Side-chain replacements in a minibinder against a cyanobacterial DUF732 protein

The starting design was an 84-residue minibinder of two helices, modelled against a DUF732 domain-containing protein from Cyanophyceae.

Target: MKKTLVLGLAGLAISAIALPSKGLANEPTKNPELHRRSMEYLTEFERVHQAAFGRTSAIASTDPTAVERWRTMLNWRIESALTYCKYLRNGGTPESDTMDAVAELIARNRQPTSKDTQTTAKELRQEFLVMMSIAPKHFCPEKAKL

Starting design: EEELEEVEAEILDVFRQFLEIKSEFFNLIEKIIRKAEETGEDPDKVIKKIASILFFFFLLYRFYRRIFEFLMRRRRRERRRRRR

Predicted complex (target, then binder):
């Protein structure tokens, strides 16, 4: 079945359109292996996010502001995954209770009338769950449980 | 245009929101330390909880920093458009 190829092509298209000239994803000649793993990570991230929580709210668009916003999110995903691996390599243990406490802190500090703040807290929790699920596989496989 | 005013208002809102989150984050750490002293919790376990909280705060800090940088670039573009 070609589901993996279709998802891979969609991920590559998003990465080619959305990625800025700055950041780890757009410097393949300096660290081509990291660049390749980052592209594979972003592809799997969107696939897993879609399966568990639905598509992320950003959709590729010709509007330059929307494209730049999406690139910012993609770069943050890669940096977060690398930071998570550094945390694990330093002996960190991810705790779901701690993540839930942080998510609750975000929810309490939202503006009462701002729907974007409320959605942001939920979206950040979803981002953390997907990252913790798949980042070790791509960036620190010695820390992956499977 | 109204877009410049919207962007500037969003910048201030994001900055204020982050400052509130930072304050609540340190309150959470203080609460954990006080509870650990009351219950005699193993210090190594307390340190690991605090390290986990700091890890998530770092991810939040980077998220807000990138949003702020994006909004600052957008404000610069809207200022150029207004001058024309």
């Amino acid at each position: 079945m070609k589901k993996t190829l279709v998802l891979g092509l969609a991920g590559l298209a998003i990465s080619a359109i959305a990625l800025p000239s700055k950041g780890l994803a757009n410097e393949p000649t300096k660290n081509p292996e990291l660049h390749r793993r980052s592209m594979e990570y972003l592809t799997e991230f969107e696939r897993v996010h879609q399966a568990a929580f639905g598509r992320t709210s950003a959709i590729a668009s010709t509007d330059p502001t929307a494209v730049e916003r999406w690139r910012t999110m993609l770069n943050w995903r890669i940096e977060s995954a690398l930071t998570y691996c550094k945390y694990l390599r330093n002996g960190g243990t991810p705790e779901s209770d701690t993540m839930d406490a942080v998510a609750e802190l975000i929810a309490r500090n939202r503006q009462p009338t701002s729907k974007d703040t409320q959605t942001t807290a939920k979206e950040l929790r979803q981002e953390f769950l997907v990252m913790m699920s798949i980042a070790p596989k791509h960036f620190c496989p010695e820390k992956a449980k499977l | 245009e109204e877009e410049l005013e919207e962007v500037e208002a969003e910048i201030l809102d994001v900055f204020r929101q982050f400052l509130e989150i930072k304050s609540e984050f340190f309150n959470l750490i203080e609460k954990i330390i006080r509870k650990a002293e009351e219950t005699g919790e193993d210090p190594d376990k307390v340190i690991k909880k605090i390290a986990s909280i700091l890890f998530f705060f770092f991810l939040l800090y980077r998220f807000y920093r990138r949003i702020f940088e994006f909004l600052m670039r957008r404000r610069r573009r809207e200022r150029r458009r207004r001058r024309r």

The binder's second helix supplied most of the interface. Its Phe55, Phe56, Leu59, Leu60 and Phe63 lay against a largely nonpolar target surface that included Trp76, Tyr87, Val102 and Phe128. Farther along sat Phe70 and arginines paired with target Glu68 and Glu79. The first helix rested near target Leu105.

All structures and outcomes here were computed, and none was tested experimentally. Each variant was made from, and compared with, the best design so far, called the reference.

1. Combining R16L, F55W and L60W made the design far less likely to bind, by the model. Binder Phe55 had lain against target Thr83, Tyr84, Tyr87 and Met131, and Leu60 against Ile106, Leu124 and Phe128, whereas Arg16 was peripheral. Tryptophans may have crowded these sites, but the variant could not be placed reliably, and no single replacement can be blamed.

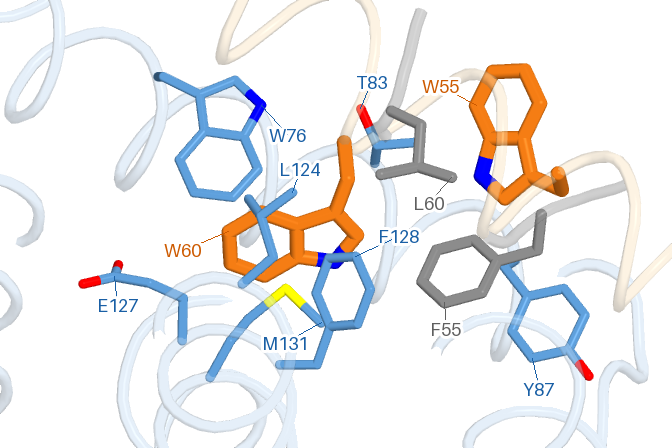
F55W and L60W overlaid on the earlier pose near target Tyr87 and Phe128, with old side chains gray, new ones orange and target residues blue. Dashes in these pictures mark polar contacts in a single prediction; a bond that most other predictions lack is treated as absent in the text.

2. R16Q strengthened predicted binding and became the reference. In the first helix, arginine had grazed target Gln111, and glutamine just reached Arg110. Binder Leu54 and Phe58 gained contacts with target Ala10 and Ile14. Removing a positive charge near Arg110 may have helped, although the slight local contacts explain little.

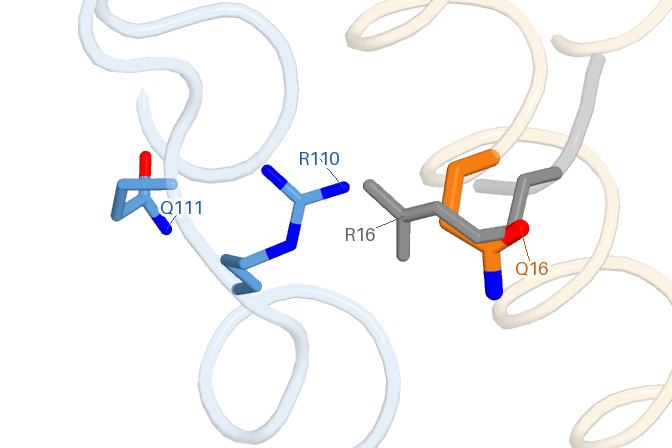
R16Q beside target Arg110 and Gln111.

3. Q17E left predicted binding about the same and was not kept. Binder Gln17 had hydrogen-bonded to the backbone of target Arg110 and touched Pro112. Glutamate formed a salt bridge with Arg110 instead, perhaps offset by the contacts that binder Ile21 and Leu28 lost.

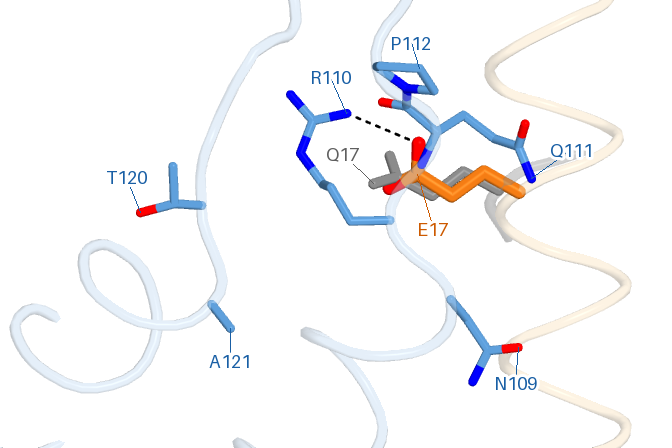
Q17E near target Arg110 and Pro112.

4. With V14A, E24H and K49R, predicted binding was weaker. Binder Ala14 lost valine's contact with target Thr117, and His24 stayed against Leu105 but lacked glutamate's salt bridge to Arg108. Position 49 only skimmed target Thr98 in either form. Either loss could have mattered.

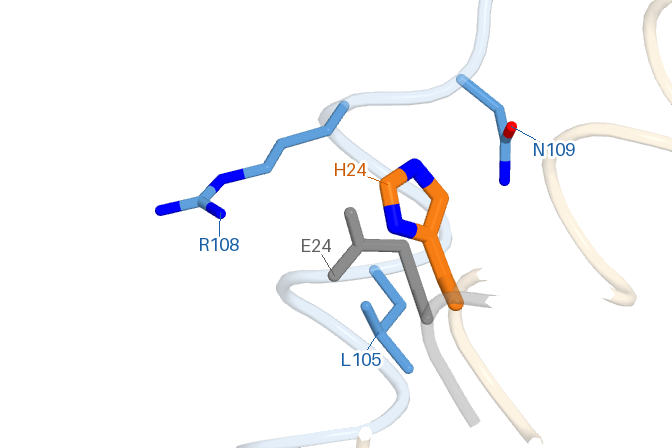
E24H with target Leu105, Arg108 and Asn109.

5. F70K weakened predicted binding sharply. The binder's ring had rested against target Thr65, Glu68 and Arg69, while lysine merely brushed Glu68 and Thr72. Despite their charges, these target side chains offer nonpolar carbon, which a broad ring probably covered better than a flexible lysine.

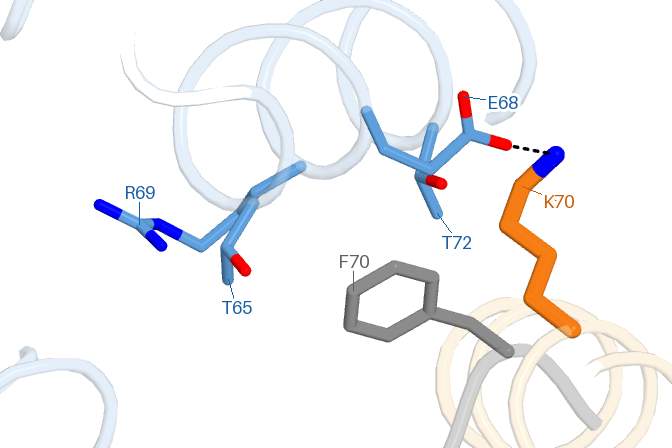
F70K among target Thr65, Glu68, Arg69 and Thr72.

6. By the model, E6D made binding neither more nor less likely, and the reference stood. Neither acid, near the binder's amino terminus, made lasting contact with the target, so shortening the side chain changed little.

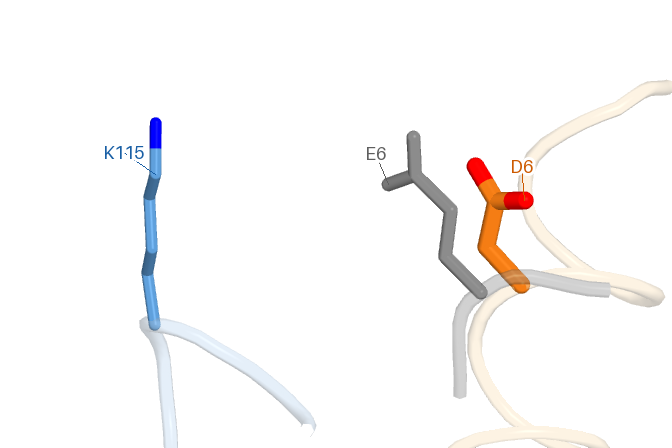
E6D with target Lys115.

7. The R77L variant was less likely to bind, by the model. Binder Arg77, late in the second helix, had formed a salt bridge with target Glu68, whereas leucine found no regular partner. Losing that charge pair probably contributed, though contacts also came and went elsewhere.

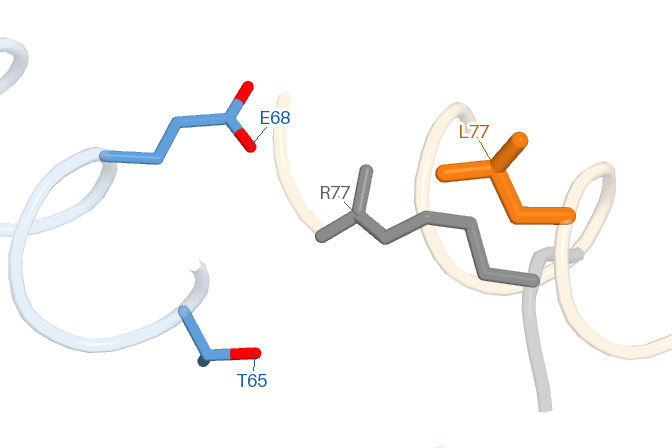
R77L near target Thr65 and Glu68.

8. Predicted binding was stronger with R62Q, which was carried forward. Binder Arg62 had made a salt bridge with target Glu79 and a hydrogen bond to the backbone of Pro20. Glutamine hydrogen-bonded to Glu79 and Thr83. A shorter, neutral side chain may have fitted this polar border better, even without the charge pair.

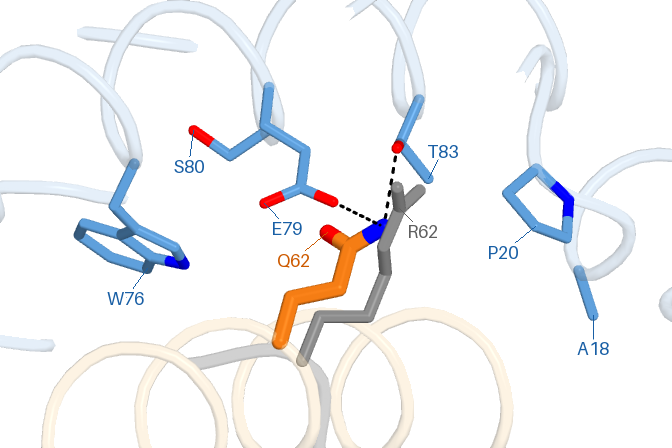
R62Q with target Pro20, Glu79 and Thr83.

9. Together, Q17E, L60Y and E78I made binding more likely, by the model, and this variant became the reference. Binder Tyr60 kept leucine's contacts with target Ile106 and Phe128 but not Leu124. Glu17 only grazed Arg110, and position 78 remained off the interface. The binder settled differently, bringing its Ile21 and Phe25 against target Ile106 and pairing its Glu10 with Arg69. Q17E alone had earlier been neutral, making tyrosine a plausible but unproven contributor.

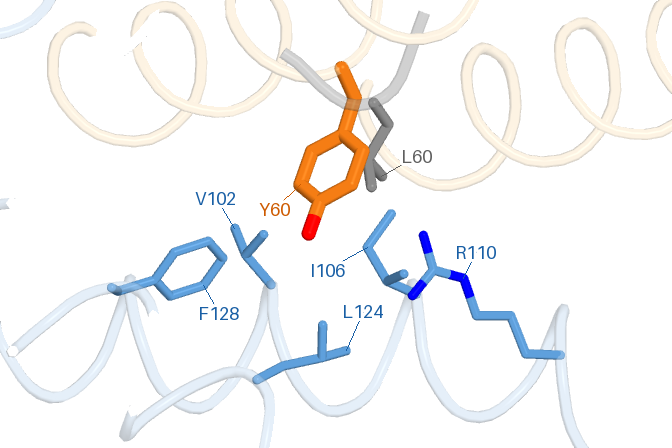
L60Y among target Ile106, Leu124 and Phe128.

10. L28Y gave weaker predicted binding. Both side chains reached from the first helix to target Ala101, but the binder moved, losing the contacts of its Phe25 with Ile106 and Tyr60 with Phe128, along with the Glu10 salt bridge. The larger ring may have displaced the helix.

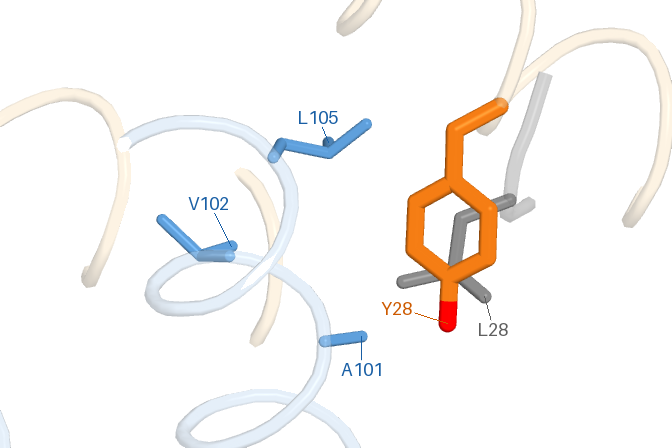
L28Y beside target Ala101, Val102 and Leu105.

11. S52N left the design much less likely to bind, by the model. Binder Ser52 had simply rested against target Thr98. Asparagine added hydrogen bonds to Tyr87 and the backbone of loop residues Thr93 and Glu95, while the binder shifted and its Leu28 left target Ala101. The contacts do not readily explain so large a drop, though burying a bigger polar group may have been costly.

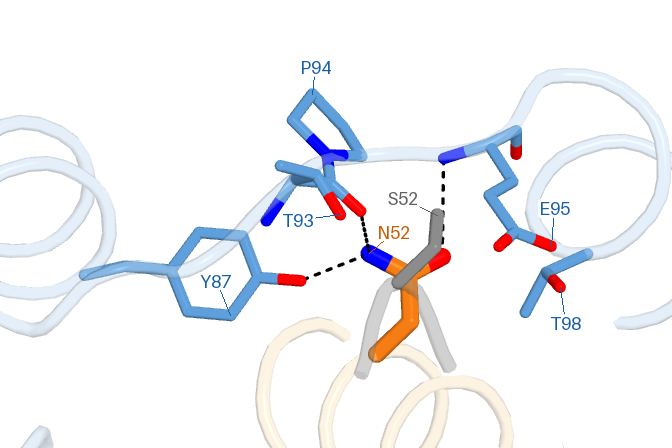
S52N with target Tyr87, Thr93, Glu95 and Thr98.

12. Predicted binding hardly changed with R66L, which was not retained. At this second-helix position, leucine preserved arginine's contacts with target Asn75 and Trp76 but gave up Ser21 and the salt bridge to Glu79. That charge pair appeared dispensable, perhaps because covering Trp76 mattered more.

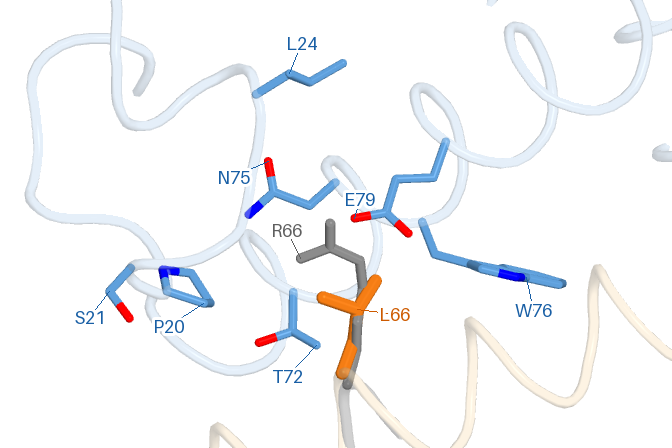
R66L near target Asn75, Trp76 and Glu79.

13. K48R lowered the modelled likelihood of binding. Binder Lys48 had brushed Thr93 in a target loop, and arginine brushed Glu95. The binder was repositioned and its Leu28 lost target Ala101, but the faint contacts at position 48 offer no clear cause.

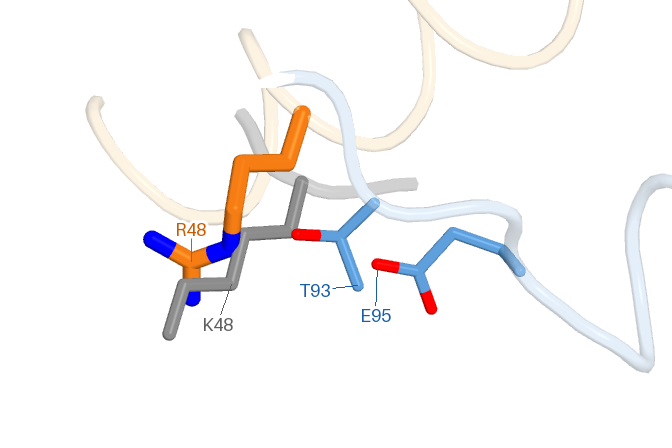
K48R beside target Thr93 and Glu95.

14. E20N had no appreciable effect on predicted binding and was set aside. Both side chains made only glancing contact from the first helix to target Asn109, suggesting that the charge contributed little.

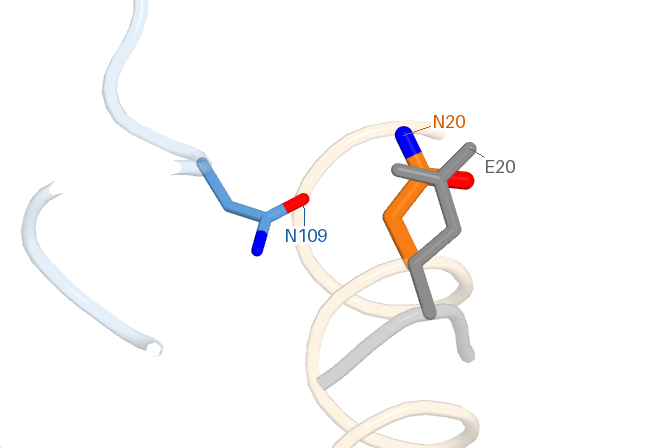
E20N with target Asn109.

15. The combination of E17T, F26Y and F55N weakened predicted binding. Binder Phe55 had nestled against target Thr83, Tyr84 and Tyr87, whereas asparagine scarcely reached Thr83 and Lys86. Thr17 lost touch with target Arg110, Tyr26 picked up Ile14, and the binder moved. Losing the aromatic contacts is a likely cause, but it was not tested separately.

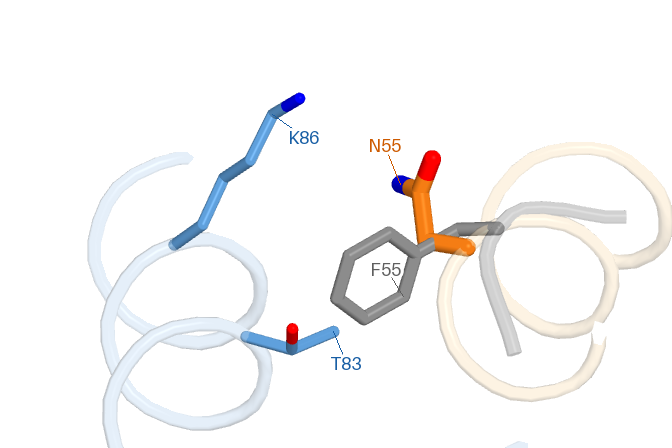
F55N near target Thr83 and Lys86, with the old binder overlaid on the new pose.

16. A variant carrying I21T, F58E and F70Y was less likely to bind, by the model. Binder Thr21 lost isoleucine's contact with target Ile106, Glu58 lost phenylalanine's contacts with Ala16 and Ile17, and Tyr70 kept Glu68 and Arg69 but not Thr65. The binder also shifted. Reduced nonpolar contact may explain the result, with each replacement's share unknown.

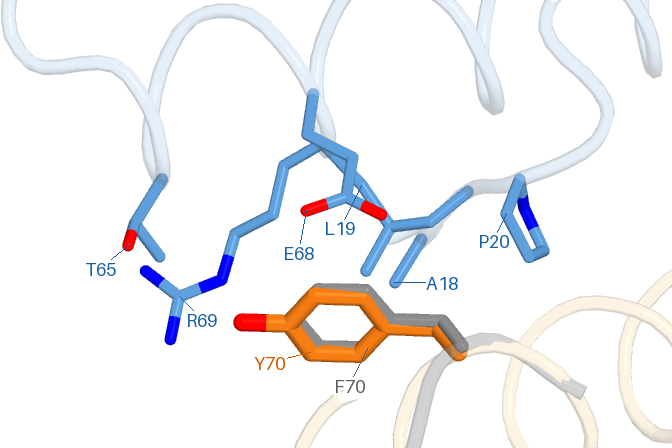
F70Y near target Thr65, Glu68 and Arg69, with the old binder overlaid on the new pose.

17. E30R produced essentially the same predicted binding, so the reference was retained. This first-helix position did not consistently touch the target with either charge, which probably explains its tolerance.

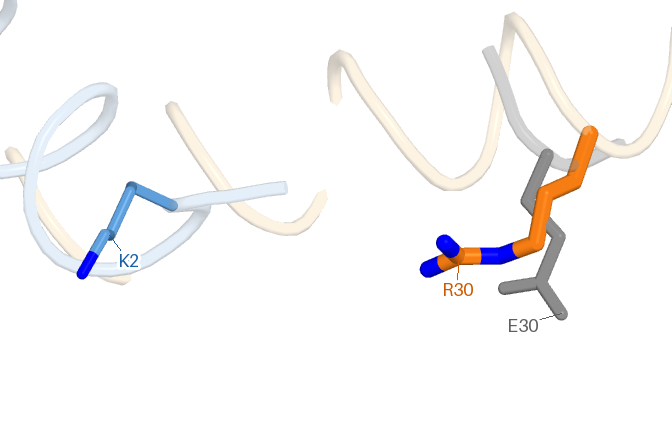
E30R with target Lys2.

18. With E24D, predicted binding became weaker. Binder Asp24 still touched target Leu105 but exchanged glutamate's salt bridge to Arg108 for a hydrogen bond to Asn109. Neighbouring Phe25 lost target Val102, Leu105 and Ile106. Aspartate was probably too short for the bridge, which the histidine in variant 4 had also lacked.

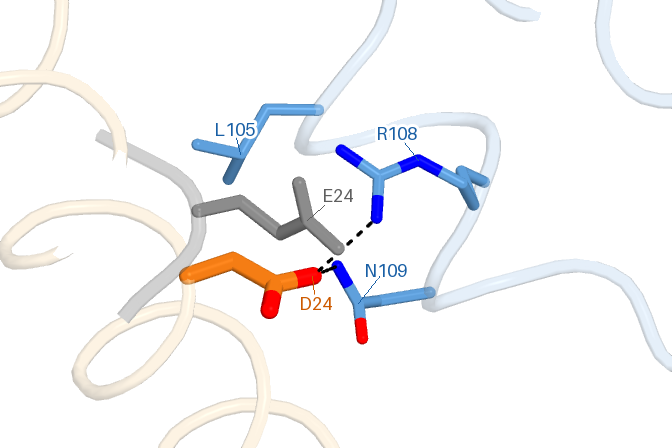
E24D among target Leu105, Arg108 and Asn109.

The best design overall was variant 9, which differed from the start by R16Q, Q17E, L60Y, R62Q and E78I. Its predicted binding was far stronger than the starting design's, and its interface was modelled with confidence.

Final design: EEELEEVEAEILDVFQEFLEIKSEFFNLIEKIIRKAEETGEDPDKVIKKIASILFFFFLYYQFYRRIFEFLMRRRRRIRRRRRR

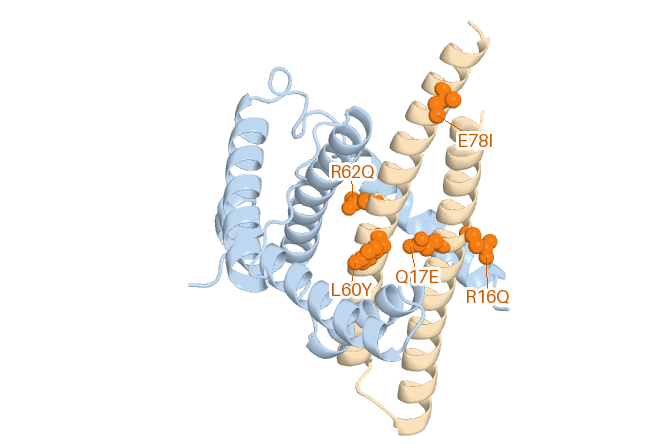
The final complex, with the target pale blue, the binder pale orange and side chains that differ from the start as orange spheres.

For this target, the predictions favored a nonpolar core on the binder's second helix: Phe55 against target Tyr84 and Tyr87, Phe56 and Tyr60 against Phe128, and Leu59 and Phe63 at Trp76. Binder Phe58 covered target Ala16 and Ile17, while Ile21, Phe25 and Leu28 lined the target helix from Ala101 to Asn109. Positions 25, 56, 59 and 63 were never varied, so their importance rests on modelled contacts alone.

Around that core, the predictions favored a ring at binder position 70, a small serine at 52, and neutral glutamine over arginine at 16 and 62. They also favored glutamate at 24, long enough to reach target Arg108, and arginine at 77 to meet Glu68. Positions 6, 20, 30 and 66 tolerated the replacements tried.

The predictions weighed most heavily against lysine at 70 and asparagine at 52, and also against tyrosine at 28, arginine at 48, aspartate at 24 and leucine at 77. Tryptophans at 55 and 60, and polar residues at 21, 55 and 58, fared poorly too, but were tried only in combinations. Added hydrogen bonds or salt bridges did not reliably strengthen predicted binding.